# Reading the interface of a Gem-associated protein 7 minibinder

The starting design is a 69-residue minibinder that lays its fourth strand alongside a strand of its target and rests its first helix on the neighbouring surface. The target is Gem-associated protein 7 from Mucorales, possibly a single domain of it.

Target sequence: MSDAEEKLRDRYLQLWLSTIKESPTATFQLHGGITVQGKLRATDSENNRFRVDRLESPMGTYDRAVIRGTDINVIEWDV

Starting design: HEHVRIRLERDGDDWIAILRVTTDGVETVARVRISKRNGRTTLEIDADDREVGRRALKIASNFALVNLN

The predicted pose of the binder on its target:
Amino acid sequence: MSDAEEKLRDRYLQLWLSTIKESPTATFQLHGGITVQGKLRATDSENNRFRVDRLESPMGTYDRAVIRGTDINVIEWDV
Amino acid sequence: HEHVRIRLERDGDDWIAILRVTTDGVETVARVRISKRNGRTTLEIDADDREVGRRALKIASNFALVNLN
Repeated sequence: MSDAEEKLRDRYLQLWLSTIKESPTATFQLHGGITVQGKLRATDSENNRFRVDRLESPMGTYDRAVIRGTDINVIEWDV
Repeated sequence: HEHVRIRLERDGDDWIAILRVTTDGVETVARVRISKRNGRTTLEIDADDREVGRRALKIASNFALVNLN
């Protein structure tokens, strides 16, 4: 549709990708009171999903996981 | 049918992103507190509606990545 909208979306994704490389561990406080953390690998331009590797949770560690954006109460990462 | 308003307010050393979505006269509000301390960025979402909360998260994360990193 708009070239300007596409360029802003691409810039946003590039900023996330840059952050992922520099601060790979993120902590998520989720709806229901569960806190998890892992290596943040990707998100989409609308933050519908966050891909996380080696997710550590109260139920165990998972090699690959997806956190839904609608489940997040707090997200925290180091730069 | 959807009207969207976005506001960024400073609150001390933090920022508050406020998303107001009005659909057919009904307003839904989400707020995200954006803080950075010792290199750590925290986004805390306060929303009754999960989808509006996710939309506010996107706005707040964009602000933080552009302006606070």

Every structure and binding outcome described here is computed, not measured.

Binder residues G39, T41, L43 and I45 form backbone hydrogen bonds with target V79, W77, I75 and N73, respectively. The binder helix runs from polar target residues, including H31 and E46, toward the target's aromatic F50, W16 and Y12. Each mutant is made from and compared with the baseline, the best design so far. All substitutions are in the binder.

## 1. T41W

Binder T41 pairs with the backbone of target W77 and lies against that residue. What does tryptophan do here?

The mutant underperforms badly in silico and is set aside. It has no reliable predicted placement, perhaps because so large a ring cannot fit beside the paired strands.

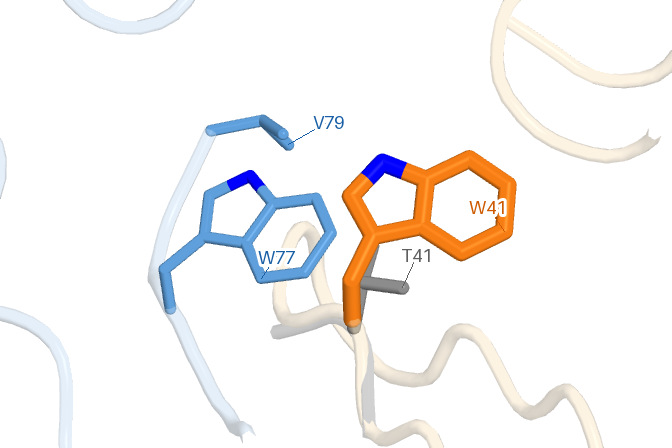
T41W beside target W77 and V79, with the old side chain in gray, the new one in orange and target residues in blue. These views use one predicted model apiece and draw its polar contacts as dashes; some don't hold up in repeat predictions, and the text doesn't count them.

## 2. S61F

On the binder helix, S61 hydrogen-bonds to target Y12 and N47 and touches target W16. How does phenylalanine compare?

It far outperforms serine in silico, and S61F enters the baseline. The ring meets target W16, T43, N47, F50 and W77. Binder A64 gains contact with target W77, while binder I45 and L65 lose target I72 and L15, respectively. Filling this largely aromatic hollow is probably worth more than the lost hydrogen bonds.

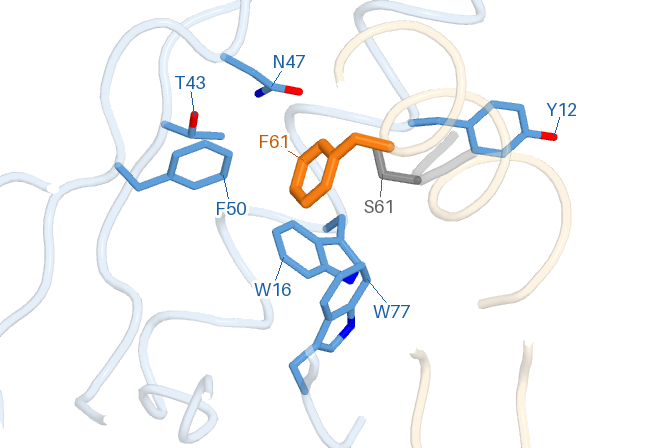
S61F among target Y12, W16, T43, N47, F50 and W77.

## 3. L65E

Binder L65, late in the helix, leans against target W16. What happens with glutamate?

The design falls far below the baseline in silico, so leucine stays. No dependable pose emerges. A likely reason is the cost of taking a charged group out of water to place it against an aromatic surface.

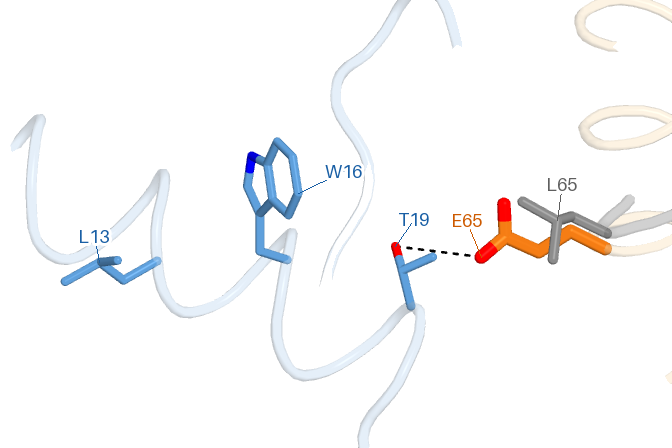
L65E near target L13, W16 and T19.

## 4. R50F

Early in the binder helix, R50 hydrogen-bonds to target H31, touches target T70 and forms a salt bridge with target D71. How does phenylalanine fare?

It underperforms by a wide margin in silico and is dropped. The prediction cannot settle the binder's position. A bulky nonpolar ring may be a poor match for this polar patch.

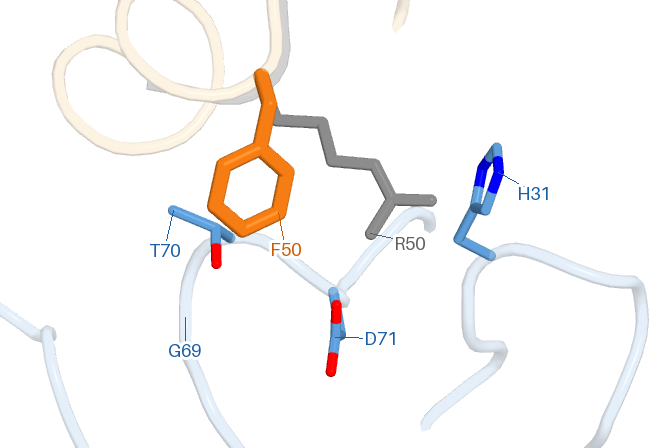
R50F laid onto the earlier design's pose, with target H31, G69, T70 and D71.

## 5. R50I

What if isoleucine replaces the same binder arginine, next to target H31, T70 and D71?

This mutant also underperforms heavily in silico, and arginine remains. Its placement is again uncertain. Isoleucine may likewise push too much hydrocarbon toward polar neighbours, and its branching near the backbone could strain the helix.

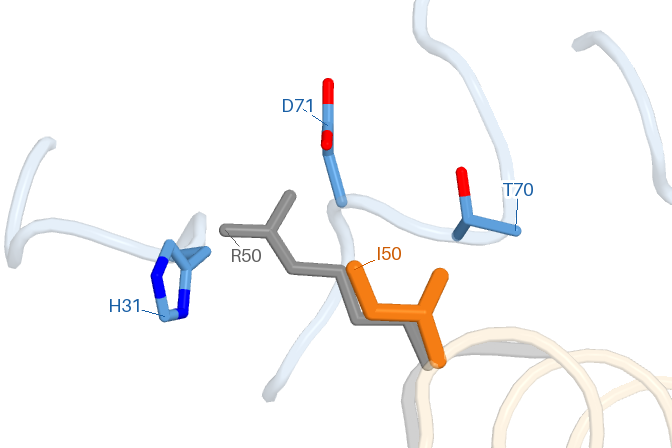
R50I laid onto the earlier design's pose, with target H31, T70 and D71.

## 6. A64S

The methyl group of A64, on the binder helix, sits against target W77. What follows from adding a hydroxyl to make serine?

Alanine is kept, because the mutant greatly underperforms in silico. The complex is no longer modelled with confidence. The hydroxyl may lack a hydrogen-bond partner in this nonpolar spot, and serine also favors helices less than alanine does.

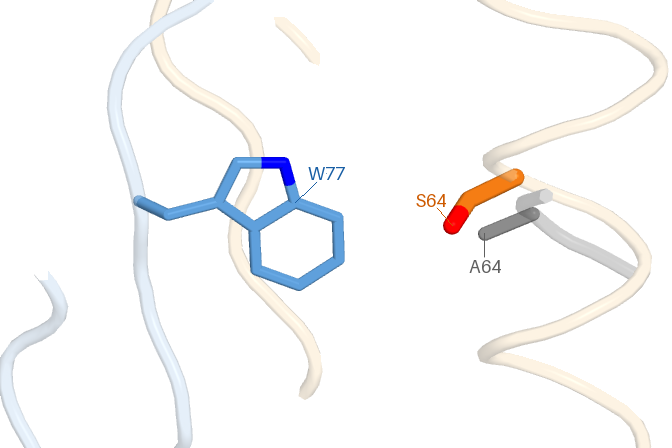
A64S beside target W77.

## 7. T42R

On the binder's pairing strand, T42 touches and hydrogen-bonds to target E76. What is the effect of arginine?

The mutant outperforms the baseline in silico, and T42R is carried forward with S61F. Arginine stretches across target V74 and E76, while binder F61 and L65 pick up target L17. Its long chain probably covers the valine while bringing positive charge near the glutamate.

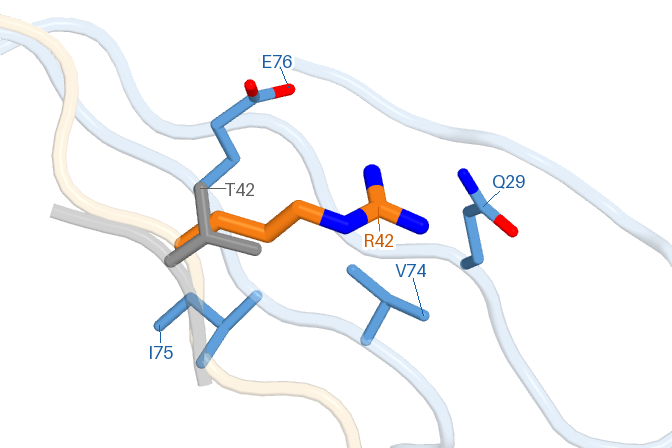
T42R with target Q29, V74, I75 and E76.

## 8. R42F

Binder R42 now spans target V74 and E76. How does phenylalanine do in its place?

In silico it underperforms sharply, so arginine is retained. The ring touches only target E76, and binder L57 loses contact with target I72. Phenylalanine offers the glutamate neither a hydrogen bond like threonine nor an opposite charge like arginine, which may explain the drop.

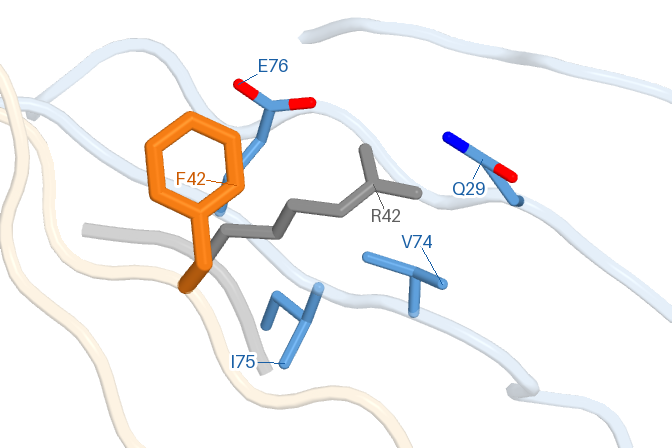
R42F with target Q29, V74, I75 and E76.

## 9. L57D

Midway along the binder helix, L57 nestles against target F50 and I72. What does aspartate change?

The mutant severely underperforms in silico and is discarded. The binder adopts a different pose, in which the aspartate has no consistent target partner. A short, charged side chain presumably cannot stand in for leucine on this hydrophobic surface.

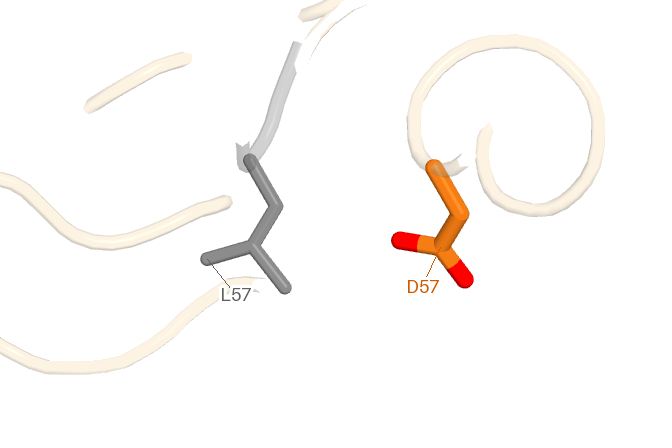
L57D with the old binder laid onto the new pose and no target residue close enough to draw.

## 10. T41I

Binder T41 still lies against target W77 and pairs with its backbone. What comes of trying isoleucine?

It outperforms threonine in silico, making the baseline T41I+T42R+S61F. Isoleucine preserves both interactions with target W77 and also reaches target V79. It probably adds nonpolar contact while keeping threonine's strand-friendly branched shape, without the bulk of tryptophan.

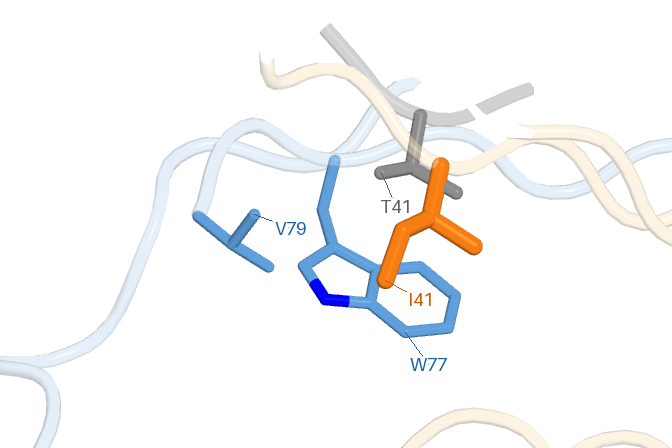
T41I beside target W77 and V79.

## 11. R50P

Binder R50 continues to engage target H31, T70 and D71. How does the design respond to proline?

It performs about level with the baseline in silico, and arginine stays. Proline contacts only target T70, so the hydrogen bond and salt bridge appear dispensable. Being compact and often tolerated near the start of a helix, proline may avoid problems caused by the larger phenylalanine and isoleucine.

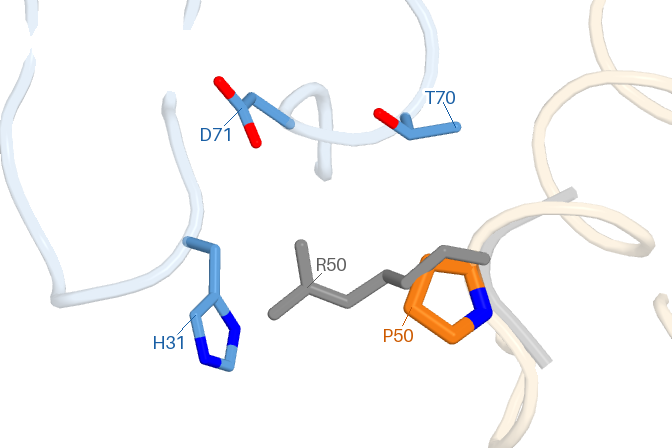
R50P near target H31, T70 and D71.

## 12. N62G

N62, on the binder helix, only grazes target L13. What happens when glycine removes its side chain?

Little changes in silico, and the baseline stands. Glycine makes marginal contact with target Y12, suggesting that this position contributes little with either residue.

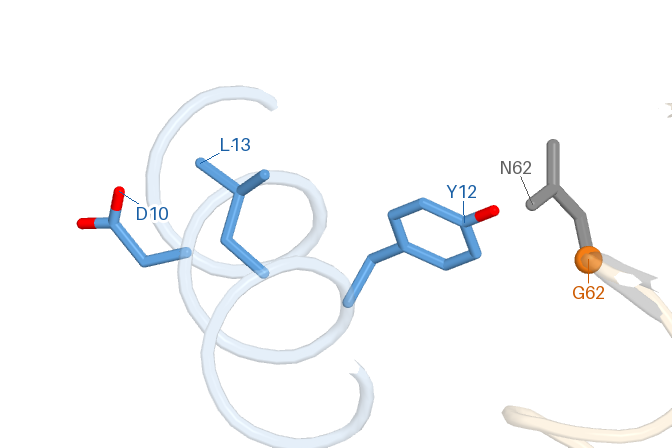
N62G near target D10, Y12 and L13.

## 13. E44H

Binder E44 rests against target V74 from the pairing strand. Does histidine make a difference?

The two are roughly tied in silico, so glutamate remains. Histidine touches the same valine, a contact that seems not to depend on negative charge.

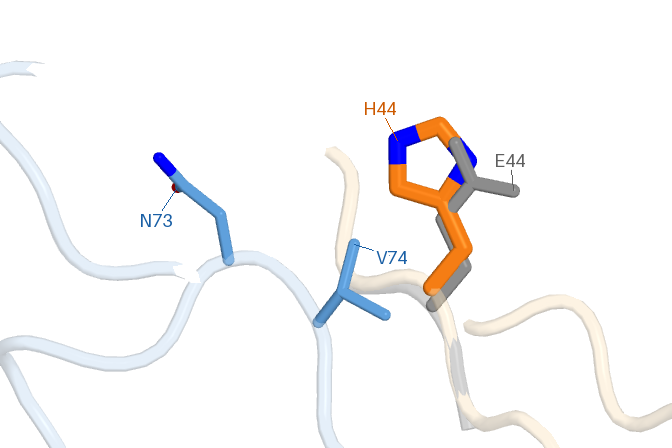
E44H beside target N73 and V74.

## 14. F61L

In the current baseline, binder F61 contacts target T43, N47, F50 and W77. How does leucine compare?

It about matches phenylalanine in silico and is not adopted. Leucine settles against target W16, F50 and W77. Taken with the serine comparison, this suggests that the hollow calls for hydrophobic bulk, which need not be aromatic.

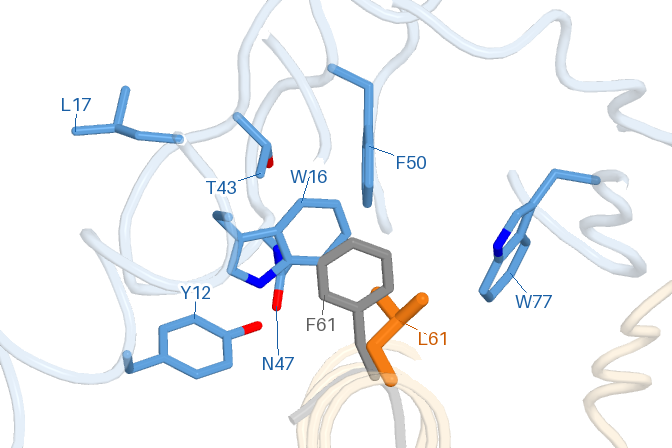
F61L among target Y12, W16, L17, T43, N47, F50 and W77.

## 15. E51I

E51, early in the binder helix, just brushes target T70. What does isoleucine do there?

The result in silico is essentially unchanged, and glutamate is kept. Isoleucine's contact with target T70 is equally faint, although binder R54 gains packing against target E46. Position 51 is probably too peripheral to matter much.

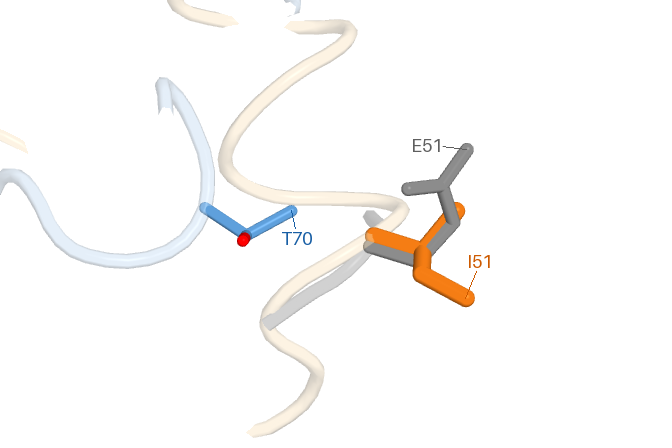
E51I near target T70.

## 16. I45W

On the pairing strand, binder I45 touches target I72 and N73 and shares a backbone hydrogen bond with the latter. How does tryptophan fare?

It strongly underperforms in silico, leaving isoleucine in place. Tryptophan retains those interactions and adds target V74 and I75. Binder N69 gains a hydrogen bond to target W77 and contact with target V79, but binder L57 loses target I72. The contacts alone do not explain the drop, though the large ring may disturb how strand and helix sit together.

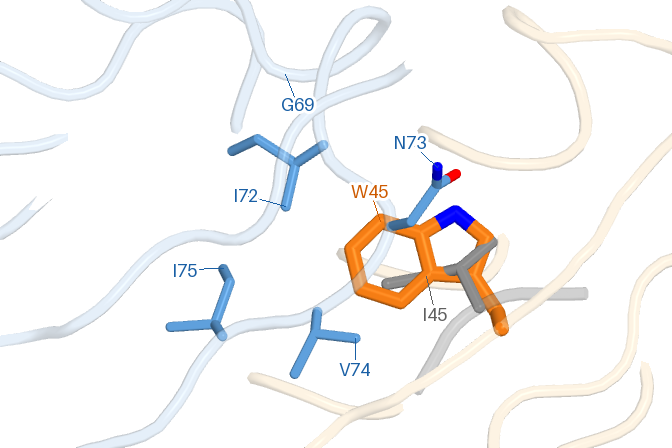
I45W with target G69, I72, N73, V74 and I75.

## 17. N69M

The binder's C-terminal loop residue, N69, skims target W16 and V79. What is the effect of methionine?

The mutant runs about even with the baseline in silico and is not carried forward. Methionine lies against target W77 and V79, but contacts made by a potentially mobile chain end may count for little.

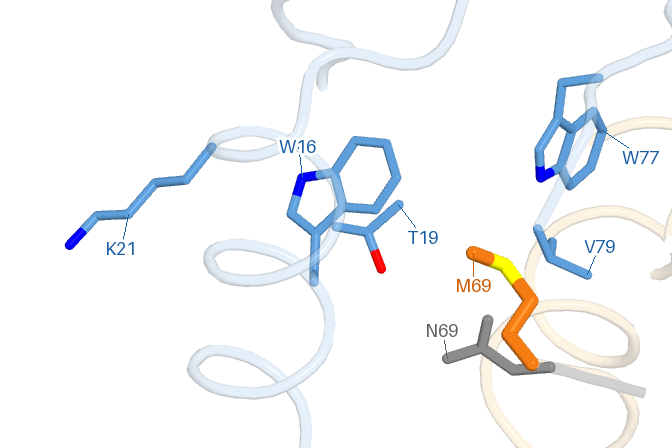
N69M near target W16, T19, K21, W77 and V79.

## 18. D11Q

D11, on the binder's first strand, has no persistent contact with the target. What happens with glutamine?

Performance in silico is much the same, so aspartate stays. Glutamine finds no lasting target partner either, as expected for a position outside the interface.

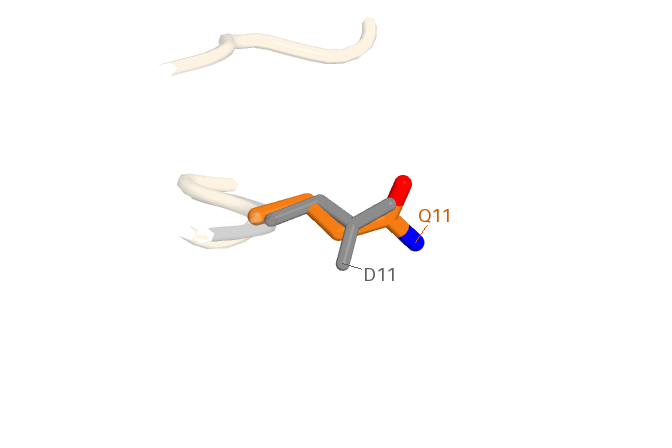
D11Q, with no target residue close enough to draw.

## The resulting design

The best design overall is T41I+T42R+S61F. It far outperforms the start in silico, and its interface is predicted with confidence.

Final sequence: HEHVRIRLERDGDDWIAILRVTTDGVETVARVRISKRNGRIRLEIDADDREVGRRALKIAFNFALVNLN

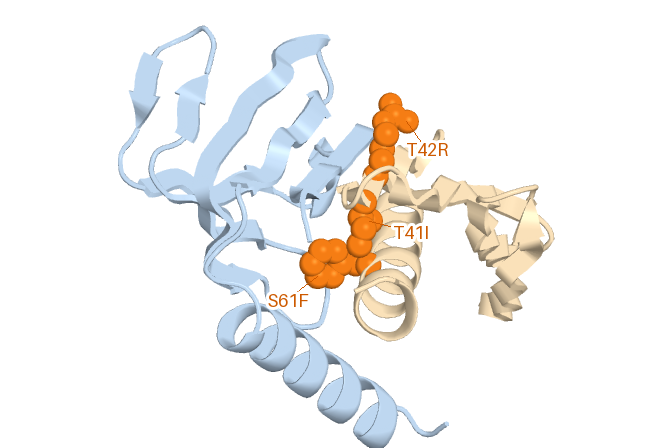
The final complex, with the target in pale blue, the binder in pale orange and the T41I+T42R+S61F side chains as orange spheres.

## What this target wants from a binder

The predictions favor backbone pairing from binder positions 39, 41, 43 and 45 to the target stretch from N73 to V79, with medium-sized hydrophobic side chains at 41, 43 and 45. Arginine is preferred at 42, where it covers target V74 and, in the final model, forms a salt bridge with target E76.

On the binder helix, they favor leucine at 57, phenylalanine or leucine at 61 and alanine at 64, together covering target F50, I72 and W77. Binder R54 and K58 form salt bridges with target E46, although these two, like binder L43, are untested by substitution. Binder position 50 accepts arginine or proline, and 11, 44, 51, 62 and 69 each tolerate the one alternative tried.

The predictions argue against tryptophan at binder positions 41 and 45, phenylalanine at 42, phenylalanine or isoleucine at 50, acidic residues at 57 and 65, and serine at 61 and 64.